The binder covered a surface of the Brevundimonas addiction module toxin RelE made up of an N-terminal strand and the adjoining faces of two helices, where hydrophobic side chains lay among charged ones. The starting antibody Fv laid its light-chain CDR2 along the strand and its heavy-chain CDR3 across the helices. All structures and binding outcomes described here were computed, not measured.

Target sequence: MKVRIARAAINDLVEIERHISRDNPAAARRQVAALFDRCHSLAHNPMRYPATPITGLRRRPHRSYLIFYRVTSDVEIIRILHAARDWTHLLATDDD

Starting design: VH: QVQLVQSGAEVKKPGSSVKVSCEASGVTFPNNAFSWVRQAPGQGLEWMGGIIPEDGETNYAQKFQGRVTITADGLTSTVYMELSRLRSEDTAVYFCARSFLLLRFGFYLEYIWGQGTMVTVSA VL: DIQMTQSPSSLSASVGDRVTITCRASQSSSYGVNWYQQKPGKAPSLLIFSHSIEFSGVPSRFSGSGSGTDFTLTISSLQPEDFATYYCQQSNTDSSTFGQGTKVEIK

Predicted starting complex, target first:
Amino acid sequence: MKVRIARAAINDLVEIERHISRDNPAAARRQVAALFDRCHSLAHNPMRYPATPITGLRRRPHRSYLIFYRVTSDVEIIRILHAARDWTHLLATDDD
Amino acid sequence: QVQLVQSGAEVKKPGSSVKVSCEASGVTFPNNAFSWVRQAPGQGLEWMGGIIPEDGETNYAQKFQGRVTITADGLTSTVYMELSRLRSEDTAVYFCARSFLLLRFGFYLEYIWGQGTMVTVSA
Amino acid sequence: DIQMTQSPSSLSASVGDRVTITCRASQSSSYGVNWYQQKPGKAPSLLIFSHSIEFSGVPSRFSGSGSGTDFTLTISSLQPEDFATYYCQQSNTDSSTFGQGTKVEIK
Repeated sequence: MKVRIARAAINDLVEIERHISRDNPAAARRQVAALFDRCHSLAHNPMRYPATPITGLRRRPHRSYLIFYRVTSDVEIIRILHAARDWTHLLATDDD
Repeated sequence: QVQLVQSGAEVKKPGSSVKVSCEASGVTFPNNAFSWVRQAPGQGLEWMGGIIPEDGETNYAQKFQGRVTITADGLTSTVYMELSRLRSEDTAVYFCARSFLLLRFGFYLEYIWGQGTMVTVSA
Repeated sequence: DIQMTQSPSSLSASVGDRVTITCRASQSSSYGVNWYQQKPGKAPSLLIFSHSIEFSGVPSRFSGSGSGTDFTLTISSLQPEDFATYYCQQSNTDSSTFGQGTKVEIK
């Protein structure tokens, strides 16, 4: 399947990189690279990861982060957020 | 919602300098990276450099090192590019772009672009 | 700095054709390349992020692939609005480089 990414998810990756880089630039590189790999691999068997309470929205965990996506004819990556955030509220108001 | 609005066209003489402005609206300015990319008439895109306004960190393409200075003003949410010792070969459209700088070491992604500023260098 | 070579530098094609543009980098990158479309008199626009992830809103006929130093942009069925110049971009450490561009023209 084809993988597509929303502007908000690109912004999320930038913020994750900056947050980690303040203390540990090497860890930031590894984390962002791993998140990129997880985004690419959603092209294969994207339905294997859990649904969220939000209809049609699925999540894939990686360490302390969650990759939020929808599956239609394509995989659409909507957001990439820290698991500890109130993401249910955030995603209910930010559905593009 | 994010817009980048650049200053108007300029005509300059060889040996002078030009300073182009790029005002960002609709976004938190200090936490974003910005790039300058130029395009001579009929030619391809040429990355000149970038800045992270939060800490003022800059990177410049080797070709422009020593002639280009990129600065930012957080009070006005504006990025500037100054190019010195102008030559006729510097005649180009100069674009600013909001860049994702993923990993300070190796990734620029120009996803929102300004309208471009034509700079003409002629005697 | 990275050297980027696009191929071909220009091509002529008809509506409905499959178009393939290649980009070769002098160095490999873990993050691959980005692809941009530029129409005359306009700023470039982003098509492909990290060699194969499309930006939302980009038509499905665009696809990217590749790894290491060799990357490809494919337009599966060319449309009238796709006649433009296409650029690849790669970054390393503290700089970025665009390919020289590929102009796609009506045959």

Numbering runs sequentially along each chain, and residues without a chain label belong to the target. Each trial was made on the best design so far, termed the parent.

Heavy-chain Asn31→Lys, compared with the parent, was predicted to preserve affinity. The asparagine, in CDR1, had only grazed Glu15 and Arg18, and the lysine made no lasting contact, so little appeared to be at stake. The parent was retained.

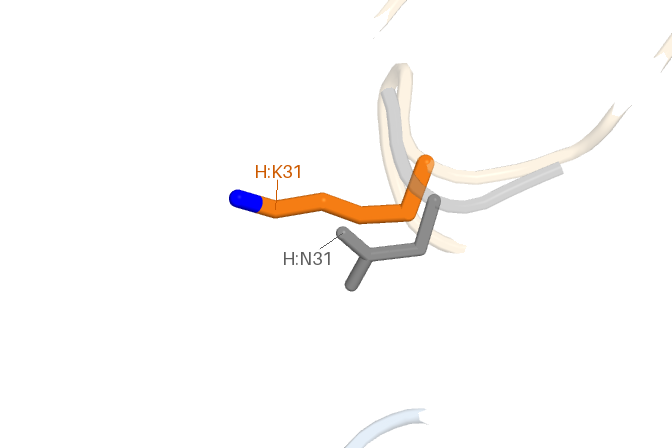
Heavy-chain Asn31→Lys with the old binder overlaid on the new pose, the old side chain gray and the new orange; no target residue (blue in the close-ups) is near enough to be drawn. Dashes in these pictures mark polar contacts in a single prediction; the text counts only contacts that most of the models share.

After light-chain Glu54→Ile, predicted binding improved greatly. The glutamate had formed salt bridges with Lys2 and Arg4. Isoleucine gave these up but packed against both residues and kept the backbone pairing with Val3 and Ile5. A β-branched side chain favors an extended backbone, and may have steadied this pairing. The variant became the parent.

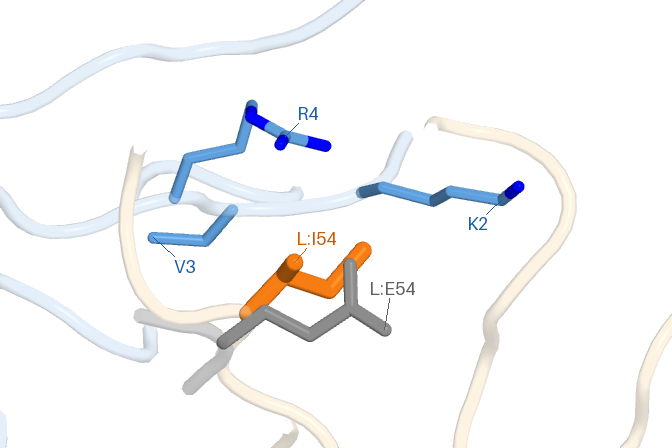
Light-chain Glu54→Ile beside target Lys2, Val3 and Arg4.

The modelled interaction of the heavy-chain Glu54→Ile + light-chain Ile53→Phe variant lost strength against the parent. The heavy-chain edit, in CDR2, removed a salt bridge with Arg18 and put nothing in its place. The phenylalanine kept contact with Val3, Ile5 and His40 and reached Phe36 and Cys39, but light-chain Ser56 lost its hydrogen bond to the Ala6 backbone. Either edit could have been responsible.

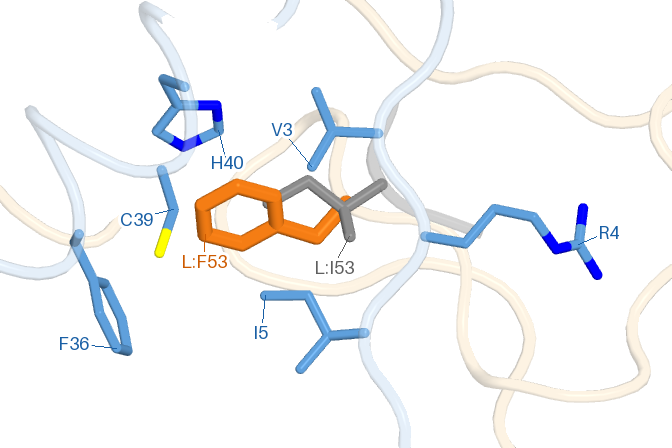
Light-chain Ile53→Phe among target Val3, Arg4, Ile5, Phe36, Cys39 and His40.

For heavy-chain Asn31→Asp + heavy-chain Phe105→Met + light-chain Ser50→Trp, binding was expected to fall sharply. The aspartate gained a salt bridge with Arg18 but faced the like charge of Glu15, formerly a hydrogen-bond partner. The methionine picked up Arg29. The tryptophan reached Ala33 and Asp37 but gave up the serine's hydrogen bonds to His40. Repulsion and crowding were both plausible causes, and the parent stood.

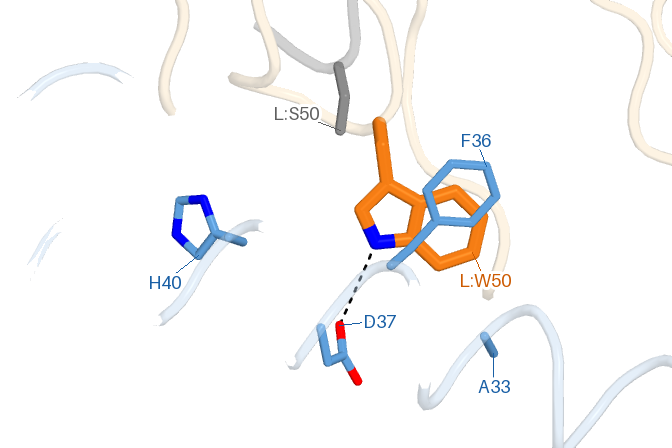
Light-chain Ser50→Trp with target Ala33, Phe36, Asp37 and His40.

The predicted affinity conferred by heavy-chain Tyr111→Met + light-chain Ile54→Gln trailed far behind that of the parent. The tyrosine had packed on Arg7 and Ile10 and hydrogen-bonded to Asn11, while the isoleucine had paired with the strand. The variant could not be placed reliably on the target, so its contacts were unknown and neither edit could be singled out.

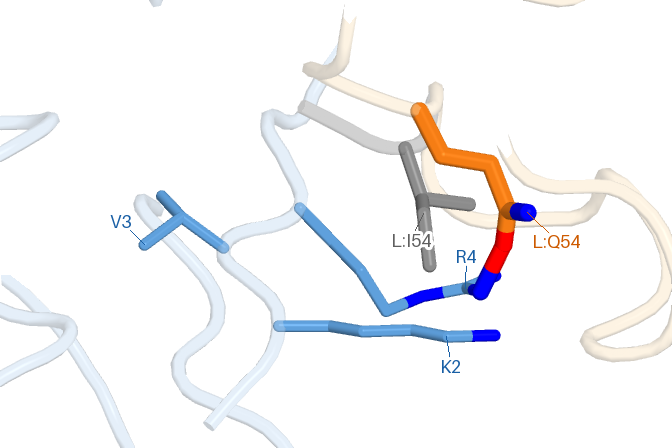
Light-chain Ile54→Gln with target Lys2, Val3 and Arg4.

The binder with heavy-chain Phe100→Trp was a weaker predicted hit than the parent. Phenylalanine had rested on Ile10, Leu13, Val14 and Phe36, a hydrophobic patch spanning both helices. Tryptophan reached Val32 but left Ile10, suggesting that the larger ring fitted only by shifting.

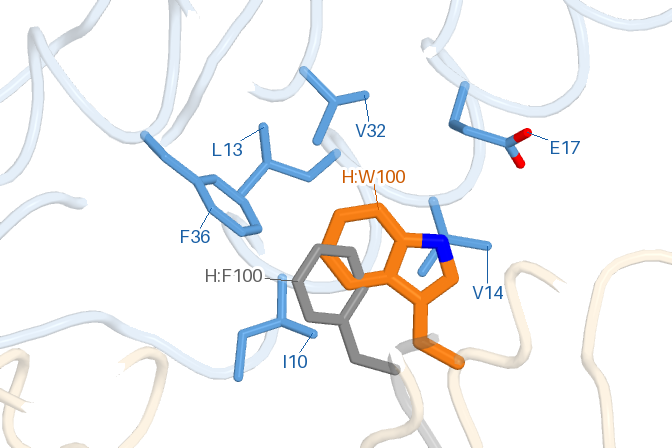
Heavy-chain Phe100→Trp against target Ile10, Leu13, Val14, Glu17, Val32 and Phe36.

Light-chain Ile53→Phe, now on its own, was predicted to reduce affinity relative to the parent. The ring again added Phe36 and Cys39, and light-chain Ser56 again lost its bond to Ala6. In this background, the extra packing may have come at the expense of the loop's fit along the strand.

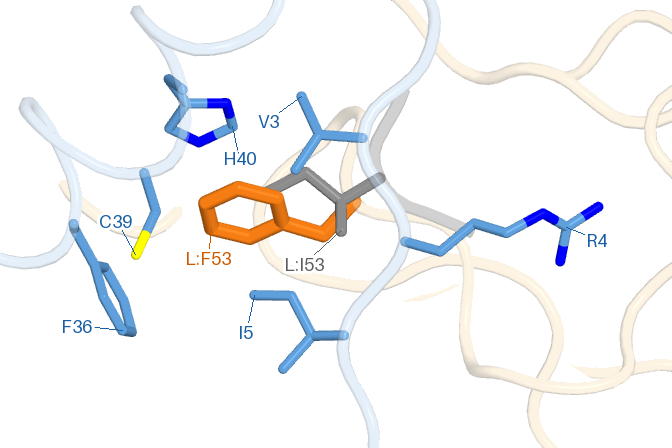
Light-chain Ile53→Phe with target Val3, Arg4, Ile5, Phe36, Cys39 and His40.

Modelled binding declined after heavy-chain Phe100→Tyr + heavy-chain Arg104→Tyr. The first tyrosine moved off Leu13 and Phe36 toward Asn11, which lost its hydrogen bond with heavy-chain Tyr111. The second replaced a glancing contact with Arg29 by packing on Glu17, Ser21, Pro25 and Arg29. A hydroxyl may have suited the hydrophobic patch poorly, although the edits were not separated.

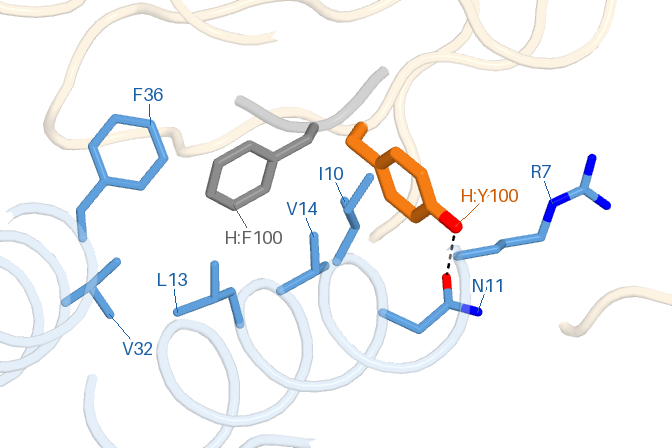
Heavy-chain Phe100→Tyr near target Ile10, Asn11, Leu13, Val14 and Phe36.

The light-chain Ile54→Leu variant made a far weaker computed interaction than the parent. Leucine kept the same packing on Lys2 and Arg4 and the same backbone pairing, though light-chain Ser56 lost its bond to Ala6. The contacts scarcely explained so large a drop. Leucine, like glutamate and glutamine, lacks a β-branch, which suggested that shape mattered here beyond hydrophobicity.

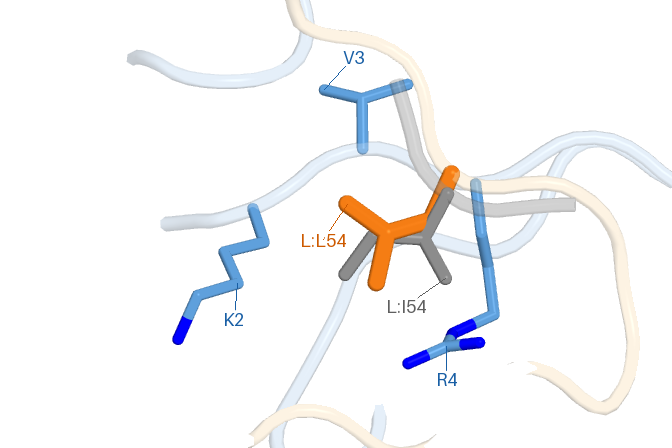
Light-chain Ile54→Leu beside target Lys2, Val3 and Arg4.

For heavy-chain Pro30→Val, the model expected binding to fall. Neither residue held a steady contact with the target, and heavy-chain Arg104 even gained a salt bridge with Glu17. The contacts did not account for the decline; proline may have helped to shape its loop.

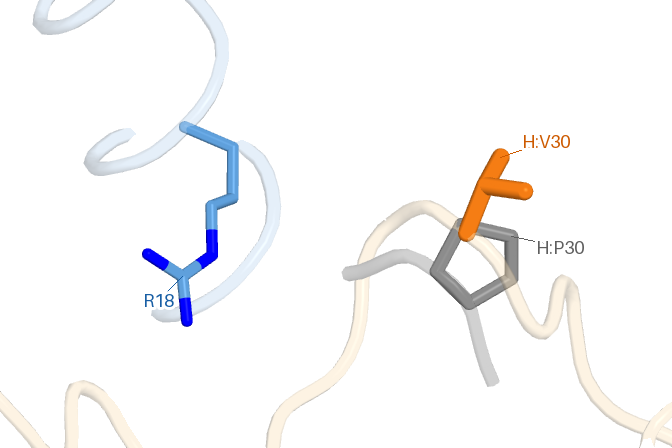
Heavy-chain Pro30→Val with target Arg18.

The affinity predicted for heavy-chain Pro30→Asn + heavy-chain Arg104→Val + light-chain Ile54→Leu fell far short of the parent's. The asparagine stayed clear of the target, the valine packed on Arg29, and the leucine kept the strand contacts. Phe36 lost its packing with heavy-chain Phe100 and light-chain Tyr31, while gaining heavy-chain Phe105. The leucine had been very costly alone and could have explained much of the result.

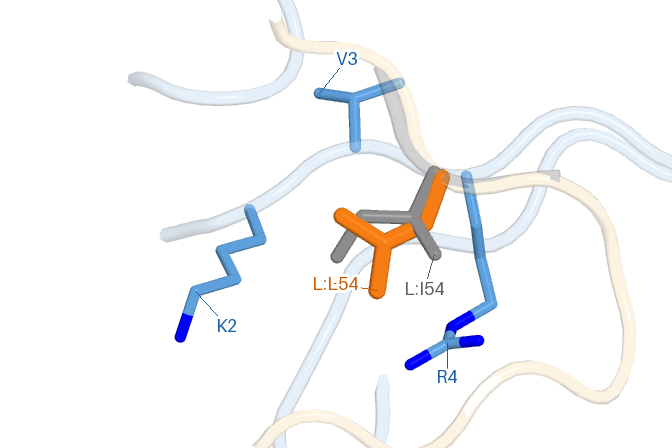
Light-chain Ile54→Leu alongside target Lys2, Val3 and Arg4.

The binder with heavy-chain Arg104→Leu + light-chain Ile53→Phe + light-chain Phe55→Met was a stronger predicted hit than the parent. Where arginine had merely brushed Arg29, leucine packed on Glu17, Pro25 and Ala28, and backbone hydrogen bonds joined it to Glu17 and Arg29. The phenylalanine again reached Phe36 and Cys39. The methionine kept Ile10 but released Arg7, which heavy-chain Phe29 now contacted along with Ala8 and Asn11. Since the phenylalanine edit had been unfavorable alone, the gain presumably depended on one or both of its companions. All three edits were carried forward.

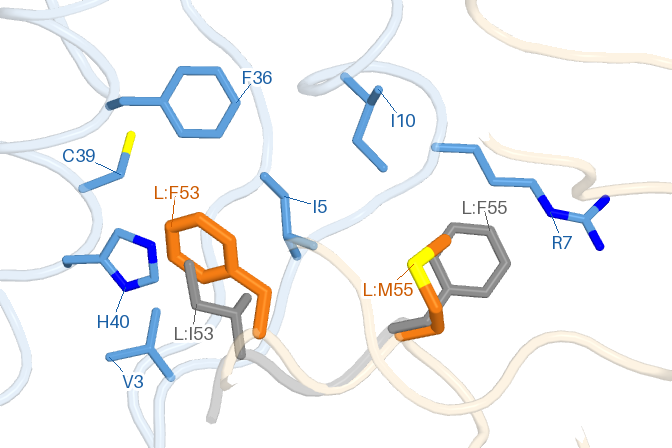
Light-chain Ile53→Phe + light-chain Phe55→Met with target Val3, Ile5, Arg7, Ile10, Phe36, Cys39 and His40.

Heavy-chain Leu102→Val was predicted to reduce affinity sharply compared with this parent. Leucine had packed on Leu13, Val14, Glu17 and Phe36, whereas valine only skimmed the surface, and heavy-chain Leu104 lost its hold on Pro25 and Arg29. The shorter side chain probably left the space between the helices unfilled.

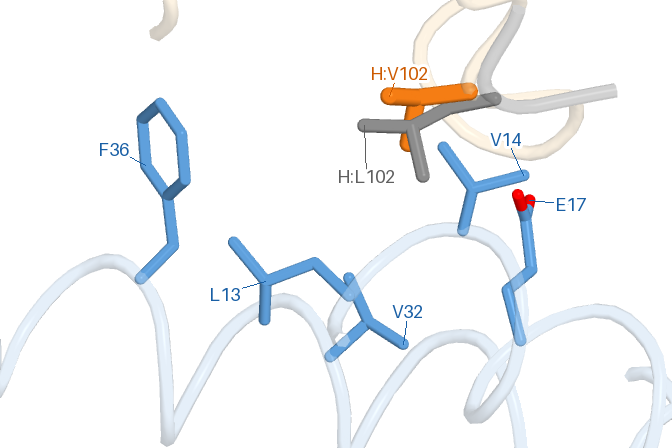
Heavy-chain Leu102→Val facing target Leu13, Val14, Glu17, Val32 and Phe36.

Computed binding weakened after heavy-chain Leu103→Pro + light-chain Val33→Leu. Proline, which has no amide hydrogen to donate, lost the backbone hydrogen bond to Glu17, and heavy-chain Leu102 came away from Leu13. The light-chain position made no steady contact before or after. The lost bond was the likelier cause, though it was not tested alone.

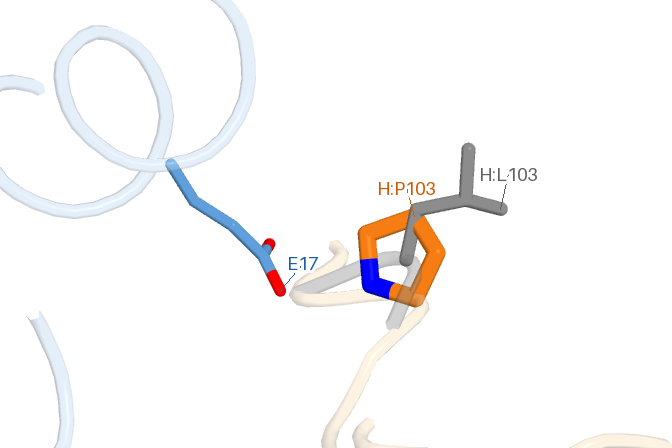
Heavy-chain Leu103→Pro beside target Glu17.

The modelled interaction of the heavy-chain Leu102→Phe + light-chain Ser52→Tyr variant gained strength over the parent. Phenylalanine kept the leucine's contacts and extended to Ile10 and Val32. Tyrosine exchanged a hydrogen bond to His40 for packing against it. Better filling between the helices would agree with the valine result, but the credit could not be divided. Both edits entered the parent.

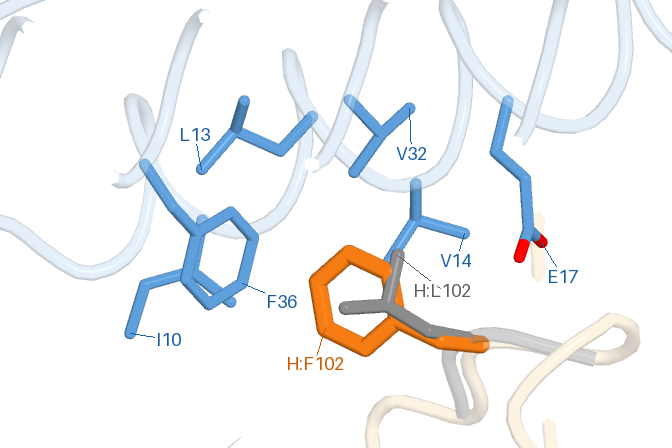
Heavy-chain Leu102→Phe among target Ile10, Leu13, Val14, Glu17, Val32 and Phe36.

For heavy-chain Phe29→Leu + heavy-chain Leu103→Phe + light-chain Phe53→Tyr, binding was expected to drop. The smaller leucine lost Ala8. The new phenylalanine added packing on Arg18 and Ser21, and the tyrosine hydrogen-bonded to the backbone of Phe36 and His40, but heavy-chain Leu104 lost its backbone bond to Glu17. The added contacts evidently did not compensate, and the parent was kept.

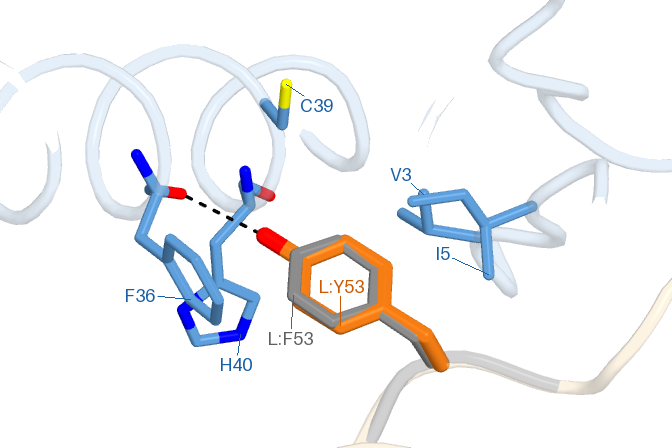
Light-chain Phe53→Tyr with target Val3, Ile5, Phe36, Cys39 and His40.

The predicted affinity conferred by light-chain Phe49→Ser + light-chain Phe53→Leu lay far below that of the parent. The first phenylalanine, a framework residue, had bridged Ile5, Ile10 and Phe36, while serine hardly reached Ile10. The leucine touched Phe36 but lost Cys39 and His40. Removing both rings probably hollowed out the packing between strand and helices.

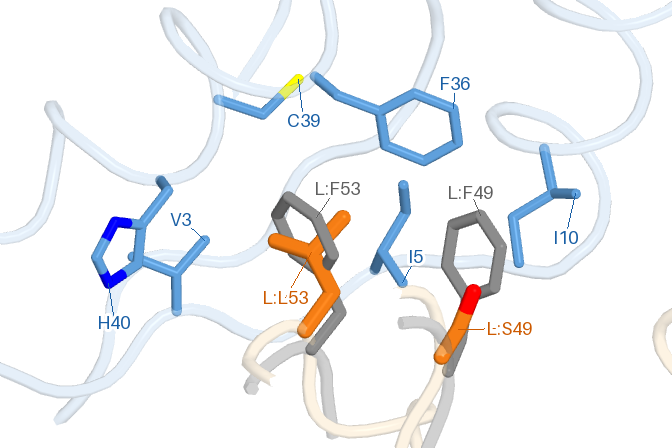
Light-chain Phe53→Leu + light-chain Phe49→Ser with target Val3, Ile5, Ile10, Phe36, Cys39 and His40.

The best design overall was therefore the one produced by heavy-chain Leu102→Phe + light-chain Ser52→Tyr, which also inherited heavy-chain Arg104→Leu and light-chain Ile53→Phe + Glu54→Ile + Phe55→Met. Its interface was modelled with confidence, and it was predicted to bind far better than the starting design.

Final design: VH: QVQLVQSGAEVKKPGSSVKVSCEASGVTFPNNAFSWVRQAPGQGLEWMGGIIPEDGETNYAQKFQGRVTITADGLTSTVYMELSRLRSEDTAVYFCARSFLFLLFGFYLEYIWGQGTMVTVSA VL: DIQMTQSPSSLSASVGDRVTITCRASQSSSYGVNWYQQKPGKAPSLLIFSHYFIMSGVPSRFSGSGSGTDFTLTISSLQPEDFATYYCQQSNTDSSTFGQGTKVEIK

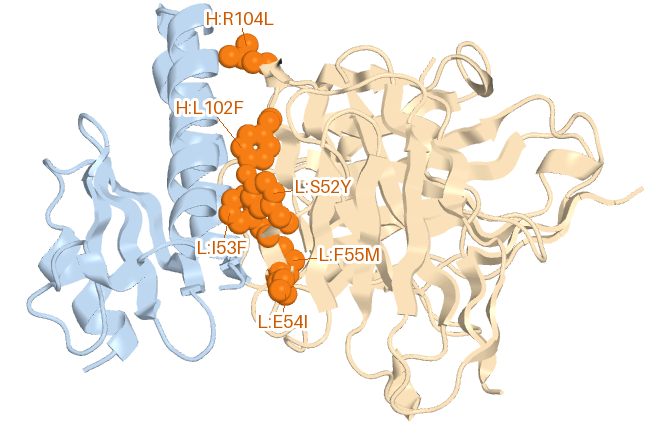
The whole final complex, with the target pale blue, the binder pale orange and side chains that differ from the start as orange spheres.

Along the target strand from Lys2 to Ile5, the predictions favored backbone pairing, with β-branched isoleucine at light-chain position 54 well ahead of glutamate or leucine. On the hydrophobic patch formed by Ile10, Leu13, Val14, Val32 and Phe36, they favored phenylalanine at heavy-chain position 100 and a side chain at least as large as leucine at heavy-chain position 102, with phenylalanine in the best design. That design also placed light-chain Phe49, Tyr52 and Phe53 across Ile5, Phe36, Cys39 and His40, although light-chain Phe53 was favored only in combination with other edits. At the edge of the site, heavy-chain Leu103 and Leu104 offered backbone hydrogen bonds to Glu17, with the latter packing toward Pro25. The predictions argued against shrinking heavy-chain position 102, enlarging heavy-chain Phe100 or replacing heavy-chain Pro30 with valine, and less certainly against proline at heavy-chain position 103, removal of the light-chain rings, or an acidic residue next to Glu15.